# A helical minibinder against Immunity protein 8

The target was the bacterial Immunity protein 8, possibly a single domain of it: MNKLDIKGIDFGSENLEIYTPEVSGNFCVWLNLTIGLENIDGGHLFQVGICTTSWLEHQTLAKDFYIPRHMIIVNGFDYKLIKSTIDEIISSAERPTWEQSLQVLCRFFSWEYEDYQS

The starting binder was a 70-residue helical design: SVIEAILRLARKYNEQQQPKVAFALYRLARIVERKGAGSEEAKEAFRRILRRFPEFADEIREILGEAILN

In silico complex, binder last:
Amino acid sequence: MNKLDIKGIDFGSENLEIYTPEVSGNFCVWLNLTIGLENIDGGHLFQVGICTTSWLEHQTLAKDFYIPRHMIIVNGFDYKLIKSTIDEIISSAERPTWEQSLQVLCRFFSWEYEDYQS
Amino acid sequence: SVIEAILRLARKYNEQQQPKVAFALYRLARIVERKGAGSEEAKEAFRRILRRFPEFADEIREILGEAILN
């Protein structure tokens, strides 16, 4: 098993430990993740949406449906919970090779090279 | 700085629920951080963003074009 390591979580220049959305119960924000192998510098970039049920409700009232991809649904912006949830997903994606781990990671997070098809 | 301008624009598109272009701009900021704004890698990444997101290309070029391409 290759151990995965989260190298960074970013949202612009914000300090995520104190970040507060403008409307605490109604938001959708997209976090940038750097994920790589433990004890090896660097990694790949991924993106995950953090959104509330109220935000989703507003989307479906506008268009009758919403098709979520690469999202974590929450009740509010609690960075400790969000971080621990991301850590659990990353841990569940550990496989014998990076390529195998990447296939699992891409089910949860949008990968930076997702659209770089041949 | 150029990186701050890129991240500010990425944040704007993130808030407008345009996550793919926001992500591409964030990636551009990482390339500029490593290689510099005038590097060929940064310029190529920037041109790819303009081609990939034509509906945002005019705004992106207006804000960032001089700093990255020149």

The site combined strand residues of the target, including W30, L45 and Q47, with loops around F11 and from S110 to Y116. The binder's helix 2 lay across the strands, flanked by helix 1 near the F11 loop and helix 3 near the target's D115 and Y116. Both the structures and the outcomes described here were computed, with no affinity measured. Each mutant was built on the current lead and compared with it, and substitutions always refer to the binder.

## Around the target's W30 and F11

The first mutant combined N14->V and R48->E. N14 had touched the target's F11 and W30 and hydrogen-bonded to the W30 backbone, while R48 rested against target Y116. The pair was predicted to be strongly deleterious, with no reliable binding mode. Valine cannot make that hydrogen bond, and glutamate may have been repelled by target D115, but the effects could not be separated.

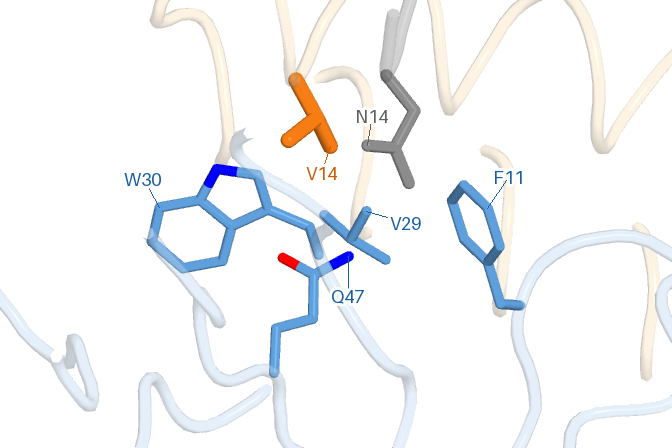
N14->V near target F11, W30 and Q47, with the old side chain gray, the new one orange and the target's residues blue. These views use one predicted model apiece and draw its polar contacts as dashes; the discussion ignores those that don't recur across predictions.

P19->K replaced a helix 2 proline that lay against target W30 and hydrogen-bonded through its backbone to target Q47. This mutant came out far behind in the prediction and could not be placed with confidence. A long, charged chain was probably a poor replacement for a compact ring that also suits the start of a helix.

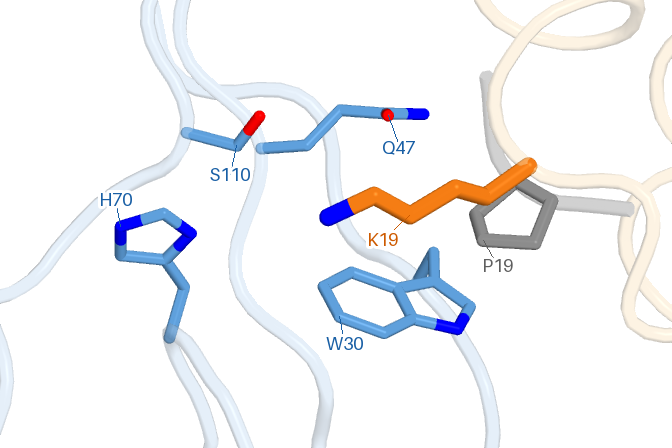
P19->K beside target W30, Q47 and S110.

Q17->L and K20->Q came together. From the loop before helix 2, Q17 had touched the target's C28 and W55 and hydrogen-bonded to the C28 backbone and W30; K20 formed a salt bridge with target D115. The result was a much poorer predicted binder without a dependable pose. Leucine lacks hydrogen-bonding groups and glutamine lacks charge, so either could have contributed.

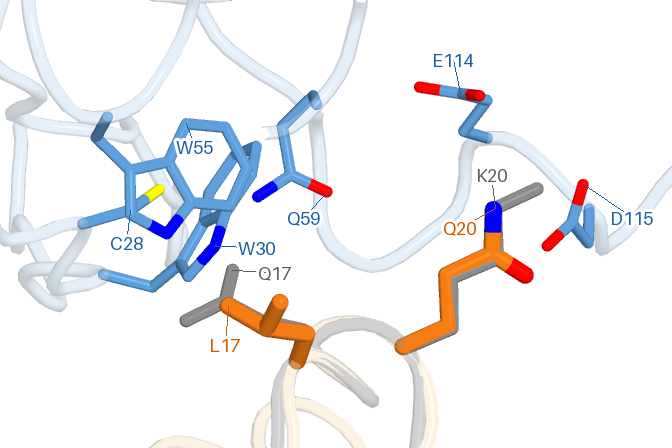
Q17->L and K20->Q overlaid on the earlier pose, with target C28, W30, W55 and D115.

N14->D altered the asparagine at target W30, while F23->I removed a ring lying among the target's L45, F46, Q47, W111 and E112. In the prediction this mutant fell far behind, and its placement was uncertain. Aspartate lacks asparagine's hydrogen-bond donor and isoleucine covers less surface, both plausible costs.

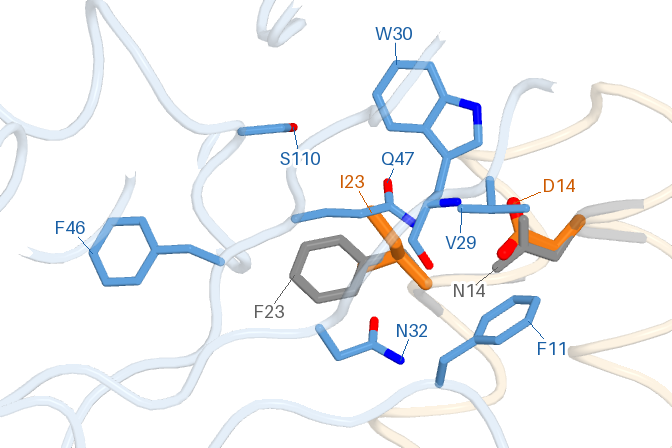
F23->I and N14->D overlaid on the earlier pose, with target W30, F46 and Q47.

R11->Q changed a helix 1 arginine that touched target F11 and formed a salt bridge with target E14. It was predicted to be beneficial and became the current lead. Glutamine stayed against F11 and hydrogen-bonded to the backbone of target G12. A short link to the main chain may have been worth more than an exposed, flexible ion pair.

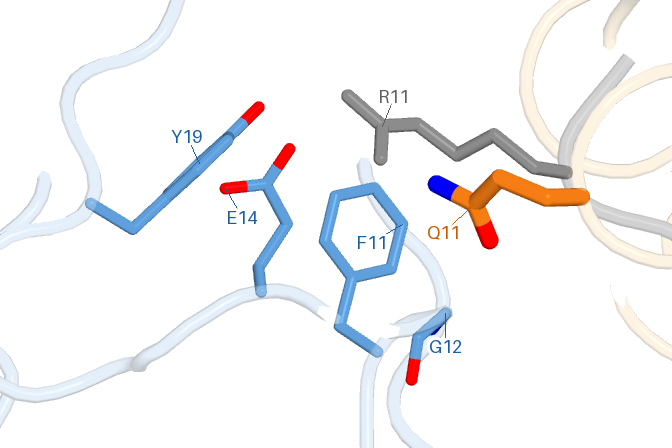
R11->Q beside target F11, G12 and E14.

## The target's E112 loop and W55

Q17->W was paired with R27->H. Q17 had met the target's C28 and W55; R27 lay along its L45 and Y116, with a salt bridge to E112 and a hydrogen bond to Y113. The combination was a far poorer predicted binder, with no trustworthy pose. Tryptophan may have been too bulky, or histidine too short and weakly charged.

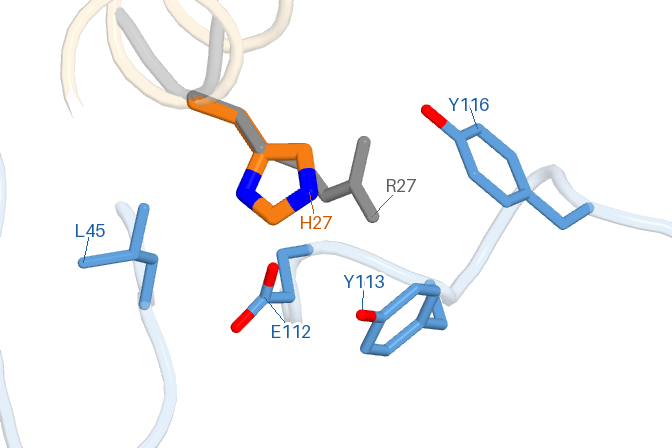
R27->H overlaid on the earlier pose, with target L45, E112, Y113 and Y116.

R27->A changed the same arginine alone, trimming the side chain that reached target E112 and Y113. This was predicted to be highly deleterious, and no convincing complex emerged. Arginine probably mattered for both its long aliphatic stem and its charged, hydrogen-bonding tip.

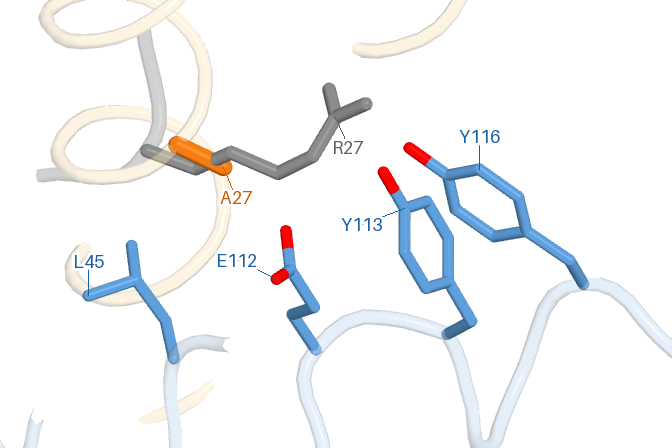
R27->A facing target L45, E112, Y113 and Y116.

Q17->W returned with R48->T, altering the contacts with target C28 and W55 on one side and Y116 on the other. The mutant came out far behind in the prediction, again without a settled pose. Both tryptophan mutants had fared badly, which cast suspicion on that residue without isolating it.

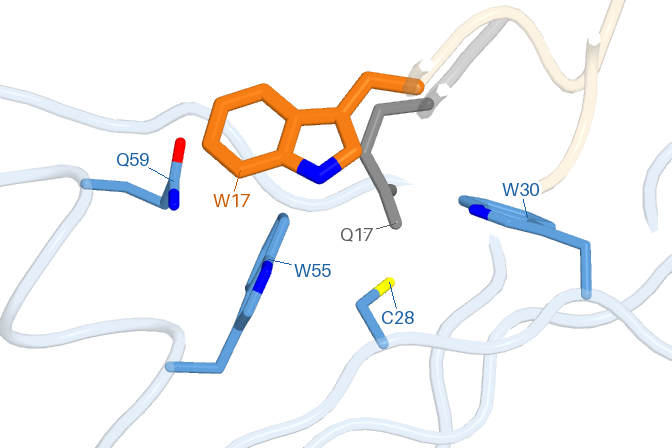
Q17->W overlaid on the earlier pose, with target C28, W30 and W55.

## Helix 2 and the periphery

A22->S, F56->H and A67->L changed residues in helix 2, a later loop and helix 4, none in steady contact with the target. Together they gave a better predicted binder, and all were carried forward. S22 only grazed target Q47 and the others stayed clear, so the contacts did not explain the gain.

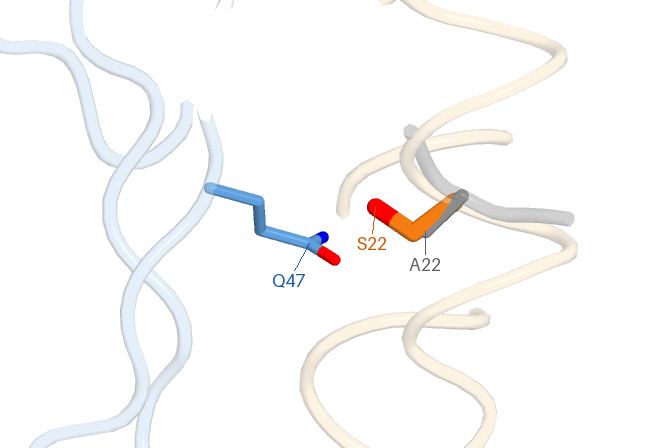
A22->S near target Q47.

K20->E reversed the charge of a lysine that, in the current lead, hydrogen-bonded to target S110. It came with K43->R in helix 3, away from the interface. The pair came out ahead in the prediction and was kept. E20 lay against target R69, while R43 made no lasting contact. The opposite charges may have helped, although no salt bridge appeared and neither substitution was tried alone.

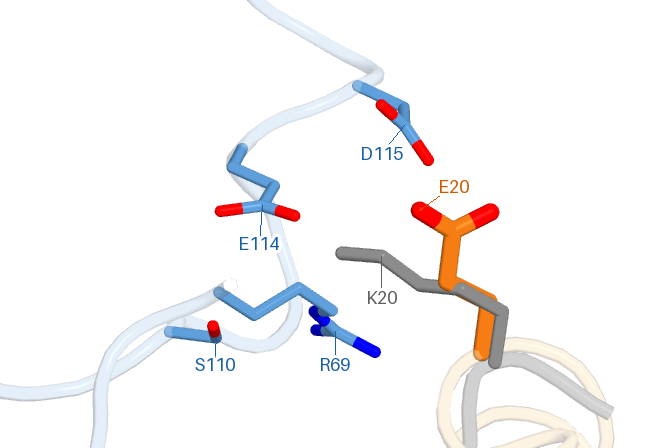
K20->E among target R69, S110 and D115.

F23->L and Y26->R changed the aromatic residues in the middle of helix 2. F23 had covered the target's L45 to Q47, W111 and E112; Y26 touched its N32 and L45 and hydrogen-bonded to D10. The substitutions were predicted to be strongly deleterious. Leucine lost target F46, and arginine formed a salt bridge with D10 but left L45. The binder's P19 also lost its hydrogen bond to target Q47. New ion pairs apparently could not replace the fit of the rings.

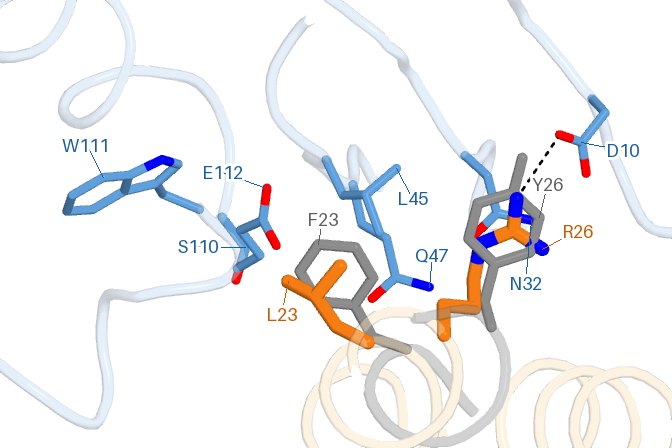
F23->L and Y26->R with target D10, N32, L45, Q47 and W111.

Q11->R reverted the glutamine bonded to target G12, alongside A45->Y at a helix 3 position with no steady target contact. This was a poorer predicted binder. Arginine regained the salt bridge to target E14 at the expense of the G12 bond, and the tyrosine stayed off the interface. That agreed with the earlier preference for glutamine, though tyrosine may have contributed.

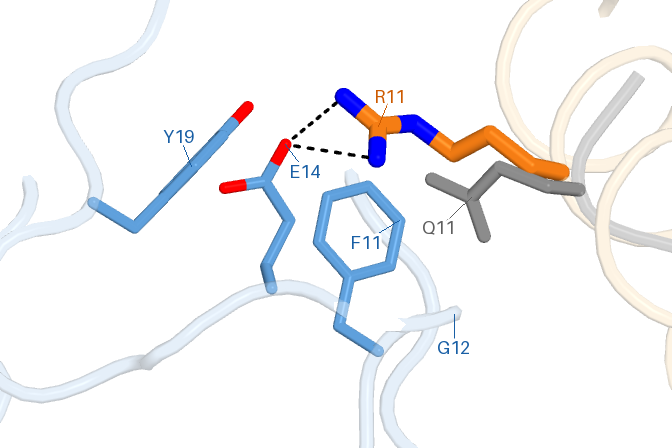
Q11->R beside target F11, G12 and E14.

I6->A shortened a helix 1 residue outside the interface, and E20->R replaced the glutamate against target R69. The mutant came out ahead in the prediction and became the current lead. A6 remained out of contact, while R20 formed a salt bridge with target D115 despite lying near the like charge of R69. With both charges on the target nearby, position 20 could apparently accommodate either sign, although this gain might also have come from A6.

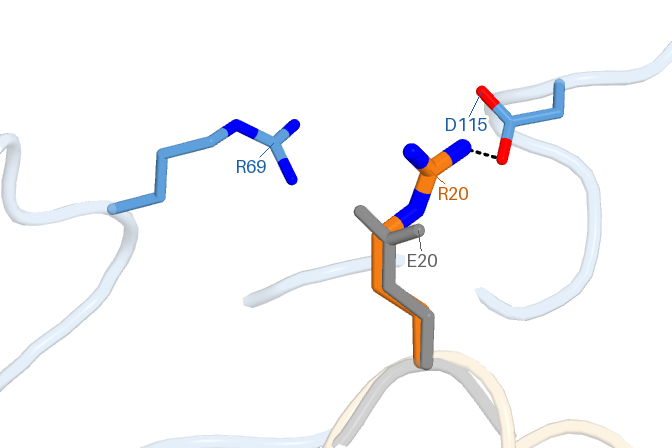
E20->R with target R69 and D115.

F23->A alone removed the ring lying between target F46 and W111. The mutant was a much poorer predicted binder. Alanine only brushed the target's N32 and Q47, and the binder lost the hydrogen bonds from Q11 to target G12 and from P19 to target Q47. The ring seemed both to fill this patch and to hold the binder in register.

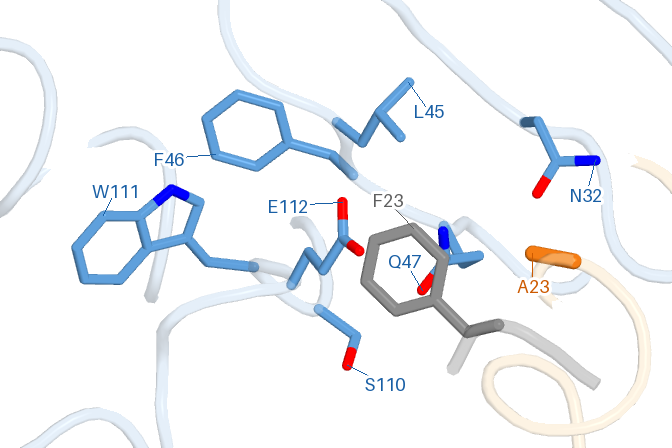
F23->A facing target L45, F46, Q47 and W111.

## Helix 1 and the following loop

Q11->L, N14->V and R20->Y replaced the residues bonded to the target's G12 backbone, W30 backbone and D115, respectively. The set was predicted to be highly deleterious. Leucine lost steady contact, valine touched W30 without a hydrogen bond, and tyrosine hydrogen-bonded to target R69 instead of D115. The lost polar links were a likely cause, but blame could not be divided.

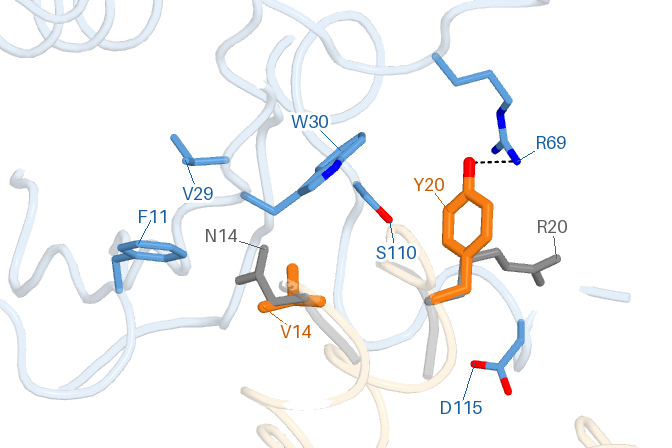
R20->Y and N14->V with target F11, W30, R69 and D115.

N14->K changed only the asparagine bonded to the target's W30 backbone. It finished far behind in the prediction. Lysine still touched W30 but bonded to the backbone of target F11 instead, and the binder's Q11 lost its hold on that loop. A donor alone was apparently insufficient without asparagine's short reach.

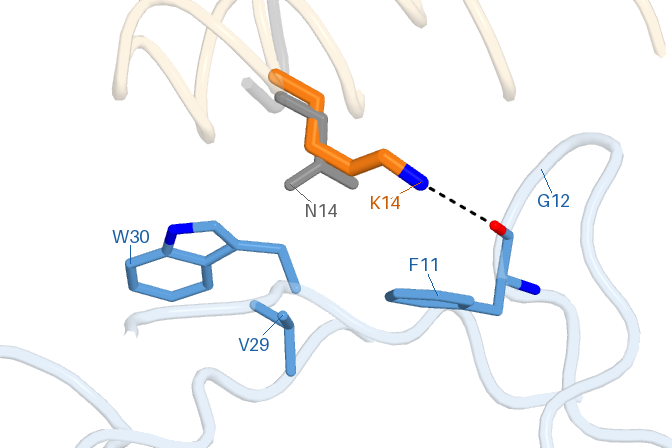
N14->K near target F11, G12 and W30.

N14->W put a large ring where asparagine had sat between target F11 and W30. It made a far poorer predicted binder, for which no credible pose was found. The space was probably too tight, and the indole unlikely to reproduce the backbone hydrogen bond.

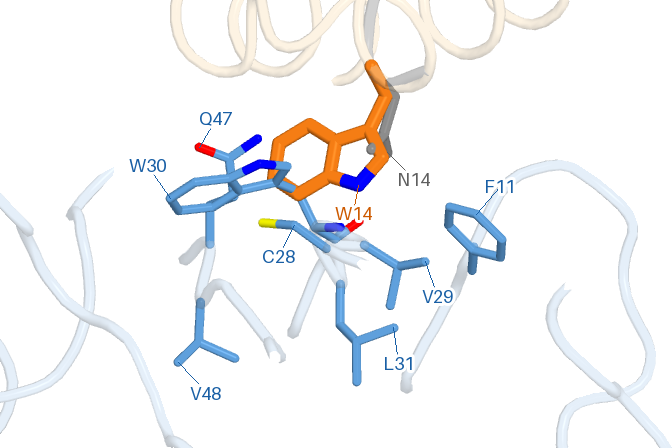
N14->W overlaid on the earlier pose, with target F11, V29 and W30.

Q17->R replaced the glutamine bonded to target C28 and W30, while R52->M removed a helix 3 arginine paired with target D115. The prediction placed this mutant far behind and left its binding mode unresolved. Arginine may have been too long at position 17, and methionine could not form the salt bridge; either might have sufficed.

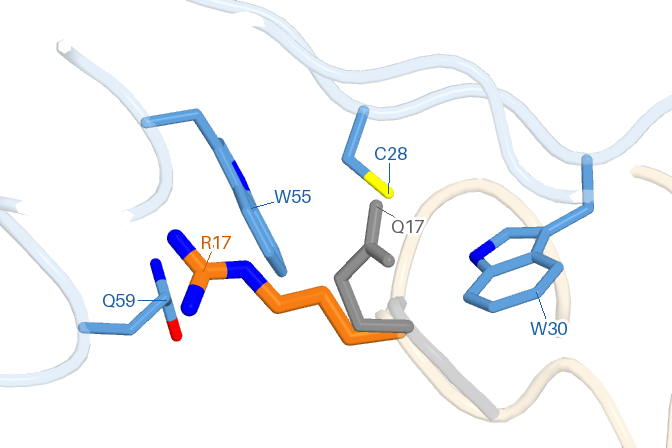
Q17->R overlaid on the earlier pose, with target C28, W30 and W55.

Q17->I changed that glutamine, with its hydrogen bonds to target C28 and W30, on its own. It was predicted to be strongly deleterious. Isoleucine still touched the target's C28 and W55 but made neither bond, suggesting that nonpolar contact was not enough here.

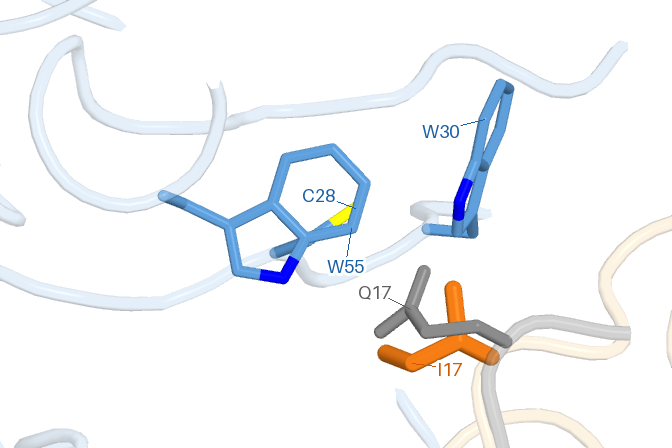
Q17->I beside target C28, W30 and W55.

## What this target wants from a binder

The best design carried I6->A, R11->Q, K20->R, A22->S, K43->R, F56->H and A67->L. It was a far better predicted binder than the start, with a confidently modelled interface.

Its sequence was: SVIEAALRLAQKYNEQQQPRVSFALYRLARIVERKGAGSEEAREAFRRILRRFPEHADEIREILGELILN

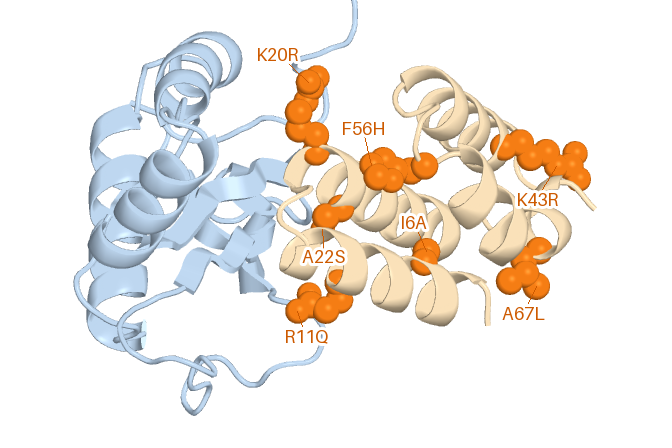
The whole final complex, with the target pale blue, the binder pale orange and side chains that differ from the start as orange spheres.

The predictions favored amides that hydrogen-bond to the target's backbone: binder Q11 to G12, N14 to W30 and Q17 to C28. Along helix 2 they favored compact P19 against target W30, aromatic F23 over target L45 to Q47, and long, positive R27 at target E112 and Y113.

Binder Y26, R48 and R52 looked worth keeping, though they were changed only in combinations, and the contribution of R30 at target T34 and L45 went untested. Position 20 appeared more tolerant, with arginine reaching target D115 in the best design.

The predictions argued against nonpolar or oversized replacements for the amides, against lysine at position 19, and against shrinking F23 or R27. The gains came at the margins, with that central set of contacts left intact.